Interviewer: The target is a winged helix-turn-helix domain-containing protein from Aphanizomenon flos-aquae WA102.

Target sequence: MSNSNPTQAQVILDHLLSGKPLTALDALNEYGCFRLAARVHELRRAGHDIQEVMVSSKAGKRHAQYFIRTFQLEAA

Starting nanobody, numbered sequentially along the chain: QVQLVESGGGLVQAGGSLRLSCAVSGRGVIIYGVGWFRQAPGKEREFVAGISLYRSKTYVADSAKGRFTISRDNAKNSVYLQMDSLKPEDTALYYCAASDDPYVRDYYSESAYDYWGQGTQVTVSS

Modelled complex:
């Protein structure tokens, strides 16, 4: 953790690096991030290989789910 | 507990090619980077190539640039070193190494890597 308050981009990156996926609703609820796609764009320009898939809610709406591919070995 | 298994080594004529594989297995760990090092008899182990999995960025030693390519297969938790235009000077024991630190900055350093394989021998004859 840095000596300054983390940016929203850093918070989003830390989430993705932990191996957890993230949607815009999750980012809003967990981190107060209103513009996840913009933060992802910034992180991609900084060289992070953030992937996305389109997922469907129970109501049938499609939205992006972001993740970073790593070698995530089986849970203990 | 992480295990790295190198394979693909062997004897090849100068000018030839080999593809080394590093299969990563274990439990409860996320691997963020993989590197290849080599050690010739009587010499210190040296960096060859590395890859940051989460940035999809590769690092290649000057001695290998243009000849060696590092890549990955996420489905198999494996990293590959494609070695083309091999020279007798490339003869060495090749080790793969892995890092569980998402904030590694110096992929060229052995200290960046937490886990090491046993190595696979590459021998290039003239």
């Amino acid at each position: 953790m840095s000596n300054s308050n983390p940016t929203q981009a850093q918070v989003i990156l830390d989430h993705l690096l932990s191996g957890k996926p993230l949607t815009a609703l999750d980012a809003l609820n967990e981190y107060g991030c209103f513009r996840l796609a913009a933060r992802v764009h910034e992180l991609r320009r900084a060289g992070h290989d953030i992937q996305e898939v389109m997922v469907s809610s129970k109501a049938g709406k499609r939205h992006a789910q972001y993740f970073i591919r790593t070698f995530q070995l089986e849970a203990a | 507990q992480v295990q790295l298994v190198e394979s693909g080594g062997g004897l090849v004529q100068a000018g030839g090619s080999l593809r080394l594989s590093c299969a990563v297995s274990g439990r409860g760990v996320i691997i963020y980077g993989v590197g290849w090092f080599r050690q010739a008899p009587g010499k210190e182990r040296e960096f060859v190539a590395g890859i940051s999995l989460y940035r999809s960025k590769t690092y290649v030693a000057d001695s290998a640039k243009g000849r060696f390519t590092i890549s990955r297969d996420n489905a198999k938790n494996s990293v590959y070193l494609q070695m083309d235009s091999l020279k007798p000077e490339d003869t060495a024991l090749y080790y793969c190494a892995a890092s569980d630190d998402p904030y590694v900055r110096d992929y060229y350093s052995e200290s960046a890597y937490d886990y090491w394989g046993q190595g696979t021998q590459v021998t290039v004859s003239s």

Designer: Every structure and effect here comes from comparing computed predictions, and none is measured.

Interviewer: Does the nanobody gain or lose affinity with G28F and V34K, both in CDR1?

Designer: It is predicted to lose affinity. These swaps add a bulky ring and a positive charge, but neither the starting design nor the mutant settles into a reliable pose, so contacts cannot explain the loss.

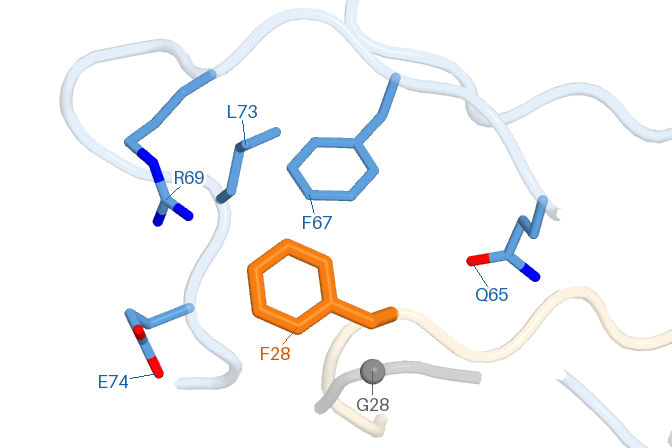
G28F, with the old binder laid onto the new pose near target F67, R69 and L73; the old side chain is gray, the new one orange and target residues blue. Only one of the repeated predictions is pictured each time, with dashes for its possible hydrogen bonds; the discussion ignores those that don't recur across predictions.

Interviewer: What verdict would you give Y32Q in CDR1 with R55Y in CDR2?

Designer: Unfavourable; predicted binding goes down. One loop gives up an aromatic ring, while the other trades a charge for one. The placement on the target stays uncertain, and I cannot separate the two effects.

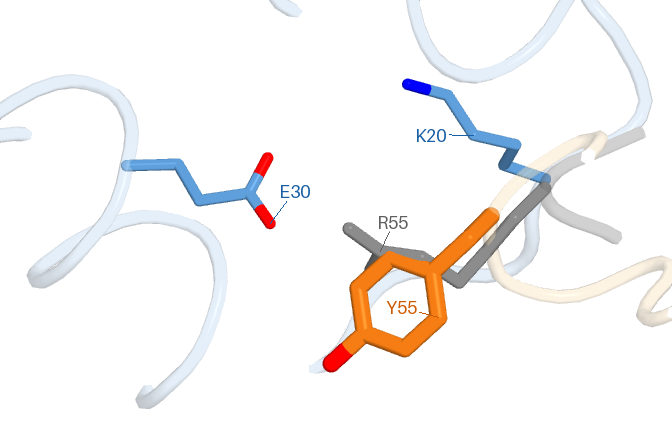
R55Y, with the old binder laid onto the new pose, near target K20 and E30.

Interviewer: True or false: R55F alone changes binding very little.

Designer: False; modelled binding deteriorates. A hydrophobic ring replaces a flexible, charged side chain in CDR2, though without a trustworthy pose I cannot say why that hurts.

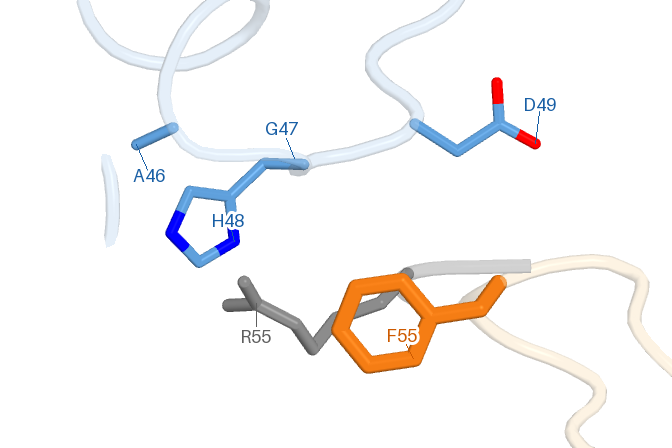
R55F with target A46, G47, H48 and D49.

Interviewer: Is affinity gained or lost with G28A and Y32H in CDR1?

Designer: Lost, according to the prediction. Alanine restricts the backbone more than glycine, and histidine is smaller and more polar than tyrosine, but there is still no dependable interface to interpret. We keep the starting design.

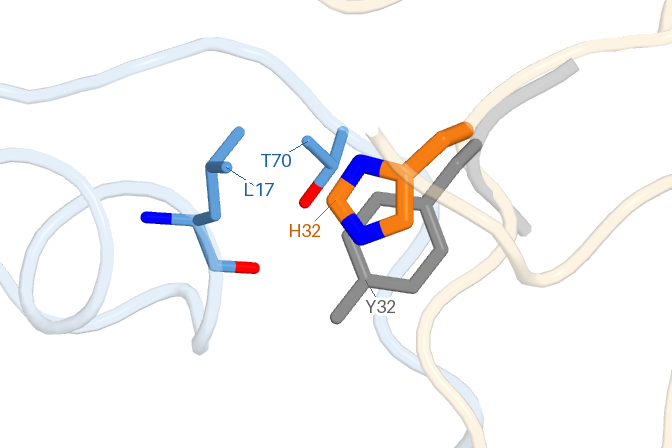
Y32H with target L17 and T70.

Interviewer: What is your verdict on V29S in CDR1 with S109G in CDR3?

Designer: Favourable; predicted binding goes up. A well-defined pose now appears, in which the nanobody's S29 forms a backbone-to-backbone hydrogen bond with target L73. G109 makes no lasting contact with the target. Either swap might help by altering its loop's preferred shape, so neither gets sole credit. Both are carried forward in the parent sequence, the best design so far.

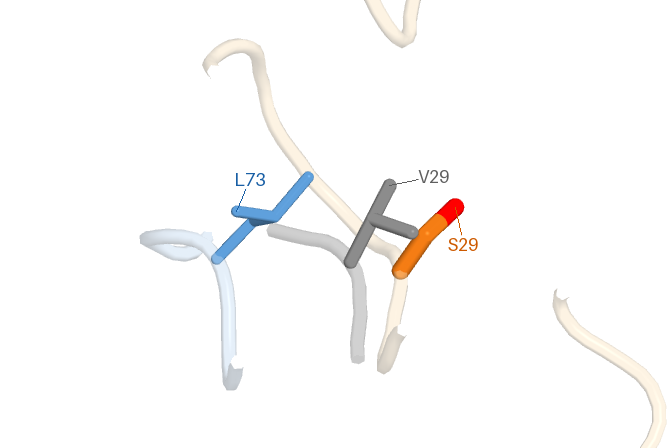
V29S with target L73.

Interviewer: True or false: compared with that parent sequence, G28I makes little difference.

Designer: False; computed binding deteriorates sharply. The nanobody's G28 has a backbone hydrogen bond with target E74, and with isoleucine the pose becomes uncertain. Glycine may allow a backbone shape or close approach that larger residues hinder. That would fit the earlier losses involving phenylalanine and alanine here, although those came with other swaps.

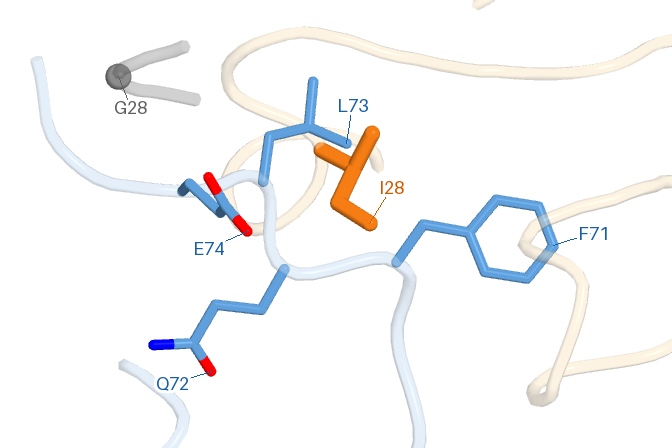
G28I laid onto the earlier design's pose, with target F71, Q72, L73 and E74.

Interviewer: Does Y32T with L53A in CDR2 gain or lose affinity?

Designer: It is expected to lose a great deal. In the parent sequence, Y32 hydrogen-bonds to the backbone of target L17 and rests against L17 and T70, while the nanobody's L53 lies against target F71. The mutant has no convincing pose. Both replacements are shorter and may fail to reach those partners.

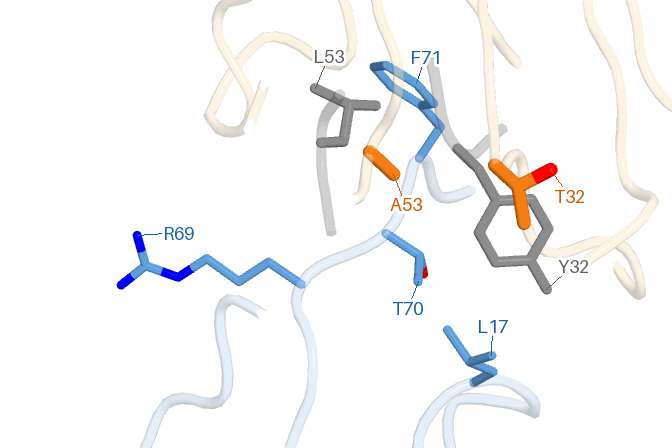
L53A and Y32T with target L17, R69, T70 and F71.

Interviewer: How would you judge Y32F with S56K in CDR2?

Designer: Unfavourable; modelled binding goes down. Each swap removes a hydroxyl from a residue that makes a hydrogen bond, Y32 to the target's L17 backbone and S56 to target D49. Lysine might seem a natural partner for aspartate, but it could be too long for a spot where serine sits snugly. The pose becomes unreliable, and either swap could be responsible.

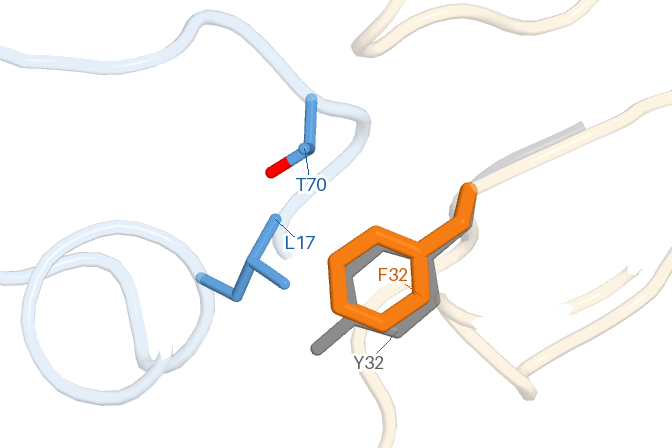
Y32F with target L17 and T70.

Interviewer: True or false: G26F in CDR1 leaves binding much as it is.

Designer: False; predicted binding falls steeply. The nanobody's G26 only grazes target L73 and E74, yet phenylalanine there leaves no clear pose. So slight a contact hardly explains the loss. I suspect the loop needs glycine's flexibility or has no room for a ring.

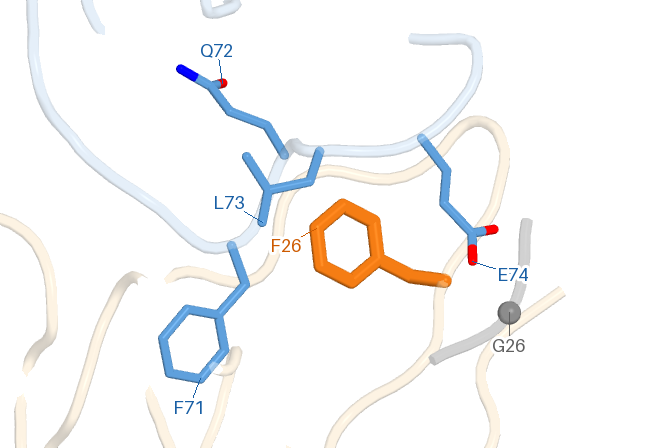
G26F with target F71, Q72, L73 and E74.

Interviewer: What happens to affinity with I30V and V34I, both in CDR1?

Designer: It drops heavily in the prediction. The nanobody's I30 nestles against target S18, T70 and Q72, while its V34 just brushes target F71. Removing one carbon from the first and adding one to the second is enough to leave the pose in doubt. That suggests a tight fit, though I cannot tell at which position.

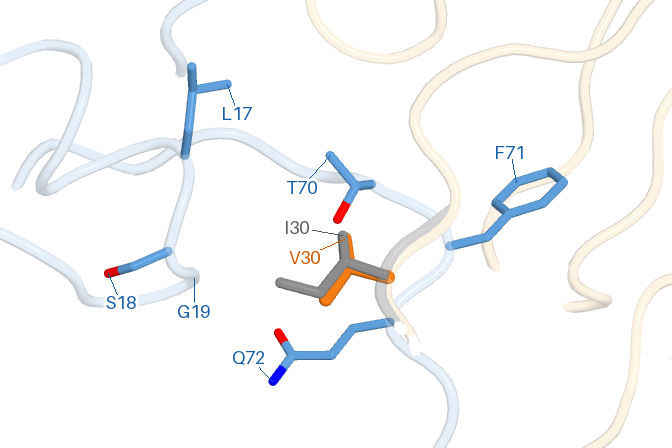
I30V with target L17, S18, G19, T70, F71 and Q72.

Interviewer: What verdict do P102R and R105K in CDR3 get?

Designer: Favourable; computed binding goes up. The nanobody's P102 simply leans on target L17. Arginine keeps that contact and adds a salt bridge to target D14, plus a hydrogen bond to its backbone. A long side chain with a positive tip suits a leucine beside an exposed aspartate on a helix. Position 105 has no persistent target contact before or after, so R102 is the likelier contributor, though it is not isolated. Both swaps join the parent sequence.

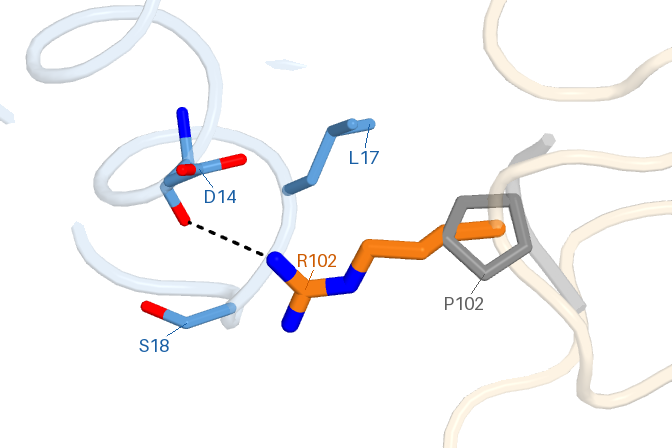
P102R with target D14, L17 and S18.

Interviewer: True or false: Y32Q with Y54H in CDR2 changes binding very little.

Designer: True, as predicted. Q32 keeps the hydrogen bond to the target's L17 backbone but gives up tyrosine's packing against L17 and T70. H54 keeps its contact with target L17 and its backbone bond to D49, but loses H48.

Elsewhere, the nanobody's L53 gains contact with target T70, and its R72 is no longer near the like-charged target R69. Its R55 and N74 stop packing against target G47 and F71, respectively. These changes may balance out. The parent sequence stays as it is.

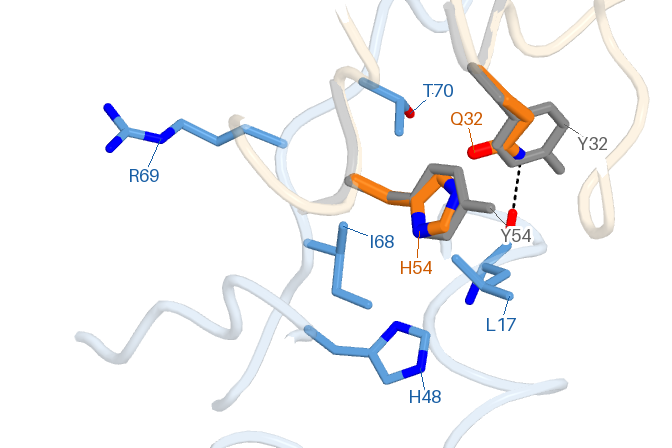
Y54H and Y32Q with target L17, H48, I68, R69 and T70.

Interviewer: Do S29T and I30G in CDR1 raise or lower affinity?

Designer: They lower predicted affinity greatly, and the pose is no longer dependable. Glycine removes the side chain that lies against target S18, T70 and Q72. Threonine adds a branch next to the backbone that bonds with target L73. Both mutants that shrink the nanobody's I30 fare badly, which hints that its bulk matters, but each carries a second swap.

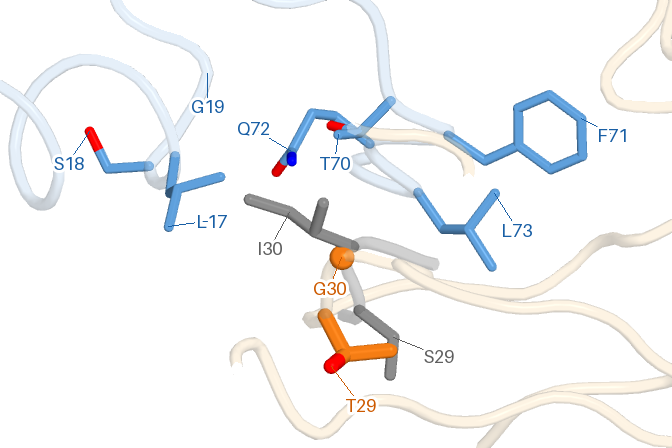
I30G and S29T with target L17, S18, G19, T70, F71, Q72 and L73.

Interviewer: What is the verdict on R55P with S56A in CDR2?

Designer: Strongly unfavourable; modelled binding goes down. The nanobody's R55 hydrogen-bonds to the backbone of target A46 and lies along G47 and H48, while its S56 bonds to target D49. Proline cannot donate a hydrogen bond and constrains the loop, and alanine lacks serine's hydroxyl. Losing those polar contacts may be why no reliable pose remains.

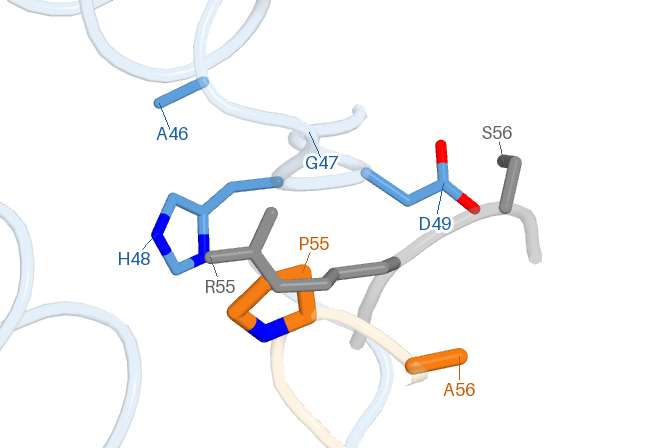
R55P and S56A with target A46, G47, H48 and D49.

Interviewer: True or false: Y54D in CDR2 has little effect on binding.

Designer: False; predicted binding improves greatly. Aspartate keeps the contact with target L17 and the backbone hydrogen bond with target D49. It loses tyrosine's contact with target H48, and the nanobody's R27 comes away from target E74 and A76.

Nothing new forms, so the contacts do not explain the gain. Along with the histidine mutant, it suggests that tyrosine's ring is dispensable here. A negative charge might suit the nearby target R69, but no salt bridge is predicted. Y54D enters the parent sequence.

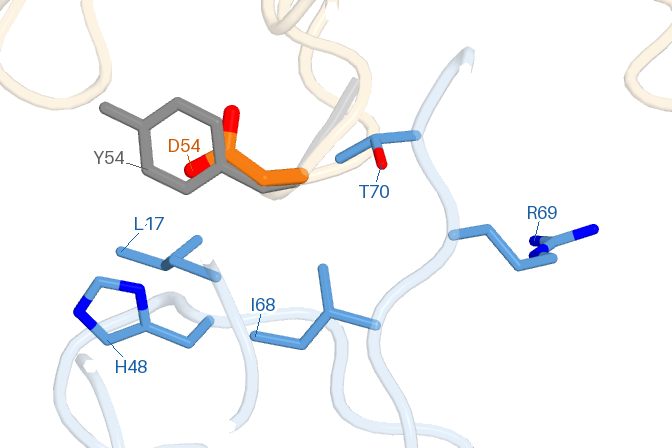
Y54D with target L17, H48, I68, R69 and T70.

Interviewer: Does R55N in CDR2 with R102P in CDR3 gain or lose affinity?

Designer: It loses a lot of predicted affinity. The shorter N55 gives up the hydrogen bond to the target's A46 backbone and only skims G47, H48 and D49. Returning to P102 removes both the salt bridge and the hydrogen bond with target D14, leaving a faint touch on L17. The nanobody's R27 regains contact with target A76, which apparently cannot compensate. Both arginines probably help through their reach, though their shares are unknown.

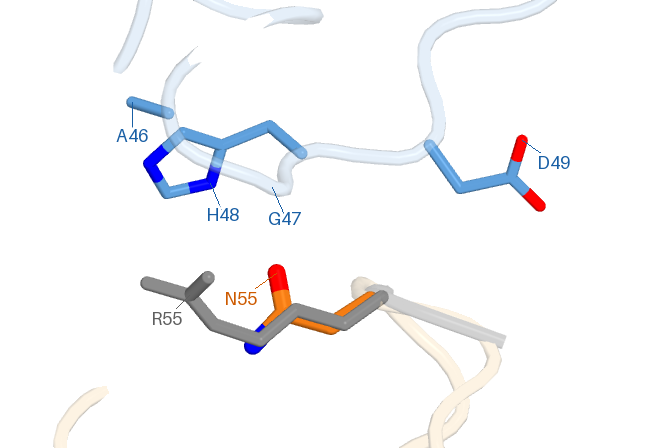
R55N with target A46, G47, H48 and D49.

Interviewer: Which design comes out best overall?

Designer: The one carrying V29S, Y54D, P102R, R105K and S109G. It has a confidently modelled interface and is predicted to bind far better than the start.

Its sequence: QVQLVESGGGLVQAGGSLRLSCAVSGRGSIIYGVGWFRQAPGKEREFVAGISLDRSKTYVADSAKGRFTISRDNAKNSVYLQMDSLKPEDTALYYCAASDDRYVKDYYGESAYDYWGQGTQVTVSS

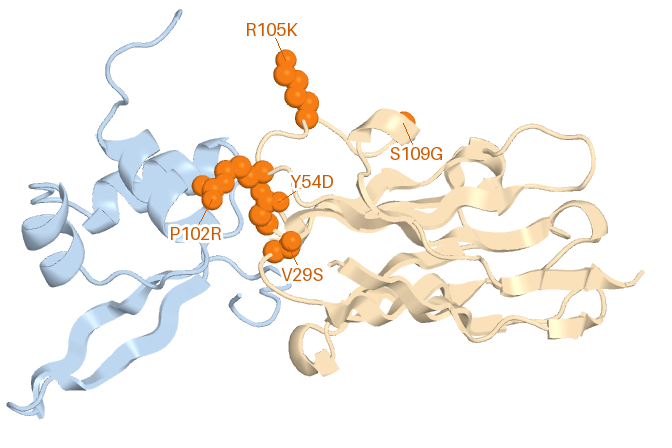
The whole final complex, with the target pale blue, the binder pale orange and side chains that differ from the start as orange spheres.

Interviewer: What does this target want from a binder?

Designer: The predictions favor a CDR1 that pairs with the target's backbone, joining nanobody G28, S29 and I31 to target E74, L73 and F71, respectively. Target F71 and L73 also take largely hydrophobic cover, from nanobody I31 and L53 and framework residues V2, V24 and V79.

On the binder, they favor glycine at 26 and 28, isoleucine at 30, and a side chain at 32 that can hydrogen-bond to the target's L17 backbone, such as tyrosine or perhaps glutamine. In CDR2 they favor aspartate at 54, arginine at 55 to reach the target's A46 backbone, and serine at 56 for target D49. In CDR3, arginine at 102 spans target L17 and D14.

They argue against bulk at those two glycines. Less certainly, since the evidence comes from paired swaps, they also argue against shrinking the binder's I30 or L53, or removing the hydrogen-bonding side chains at 32, 55, 56 and 102.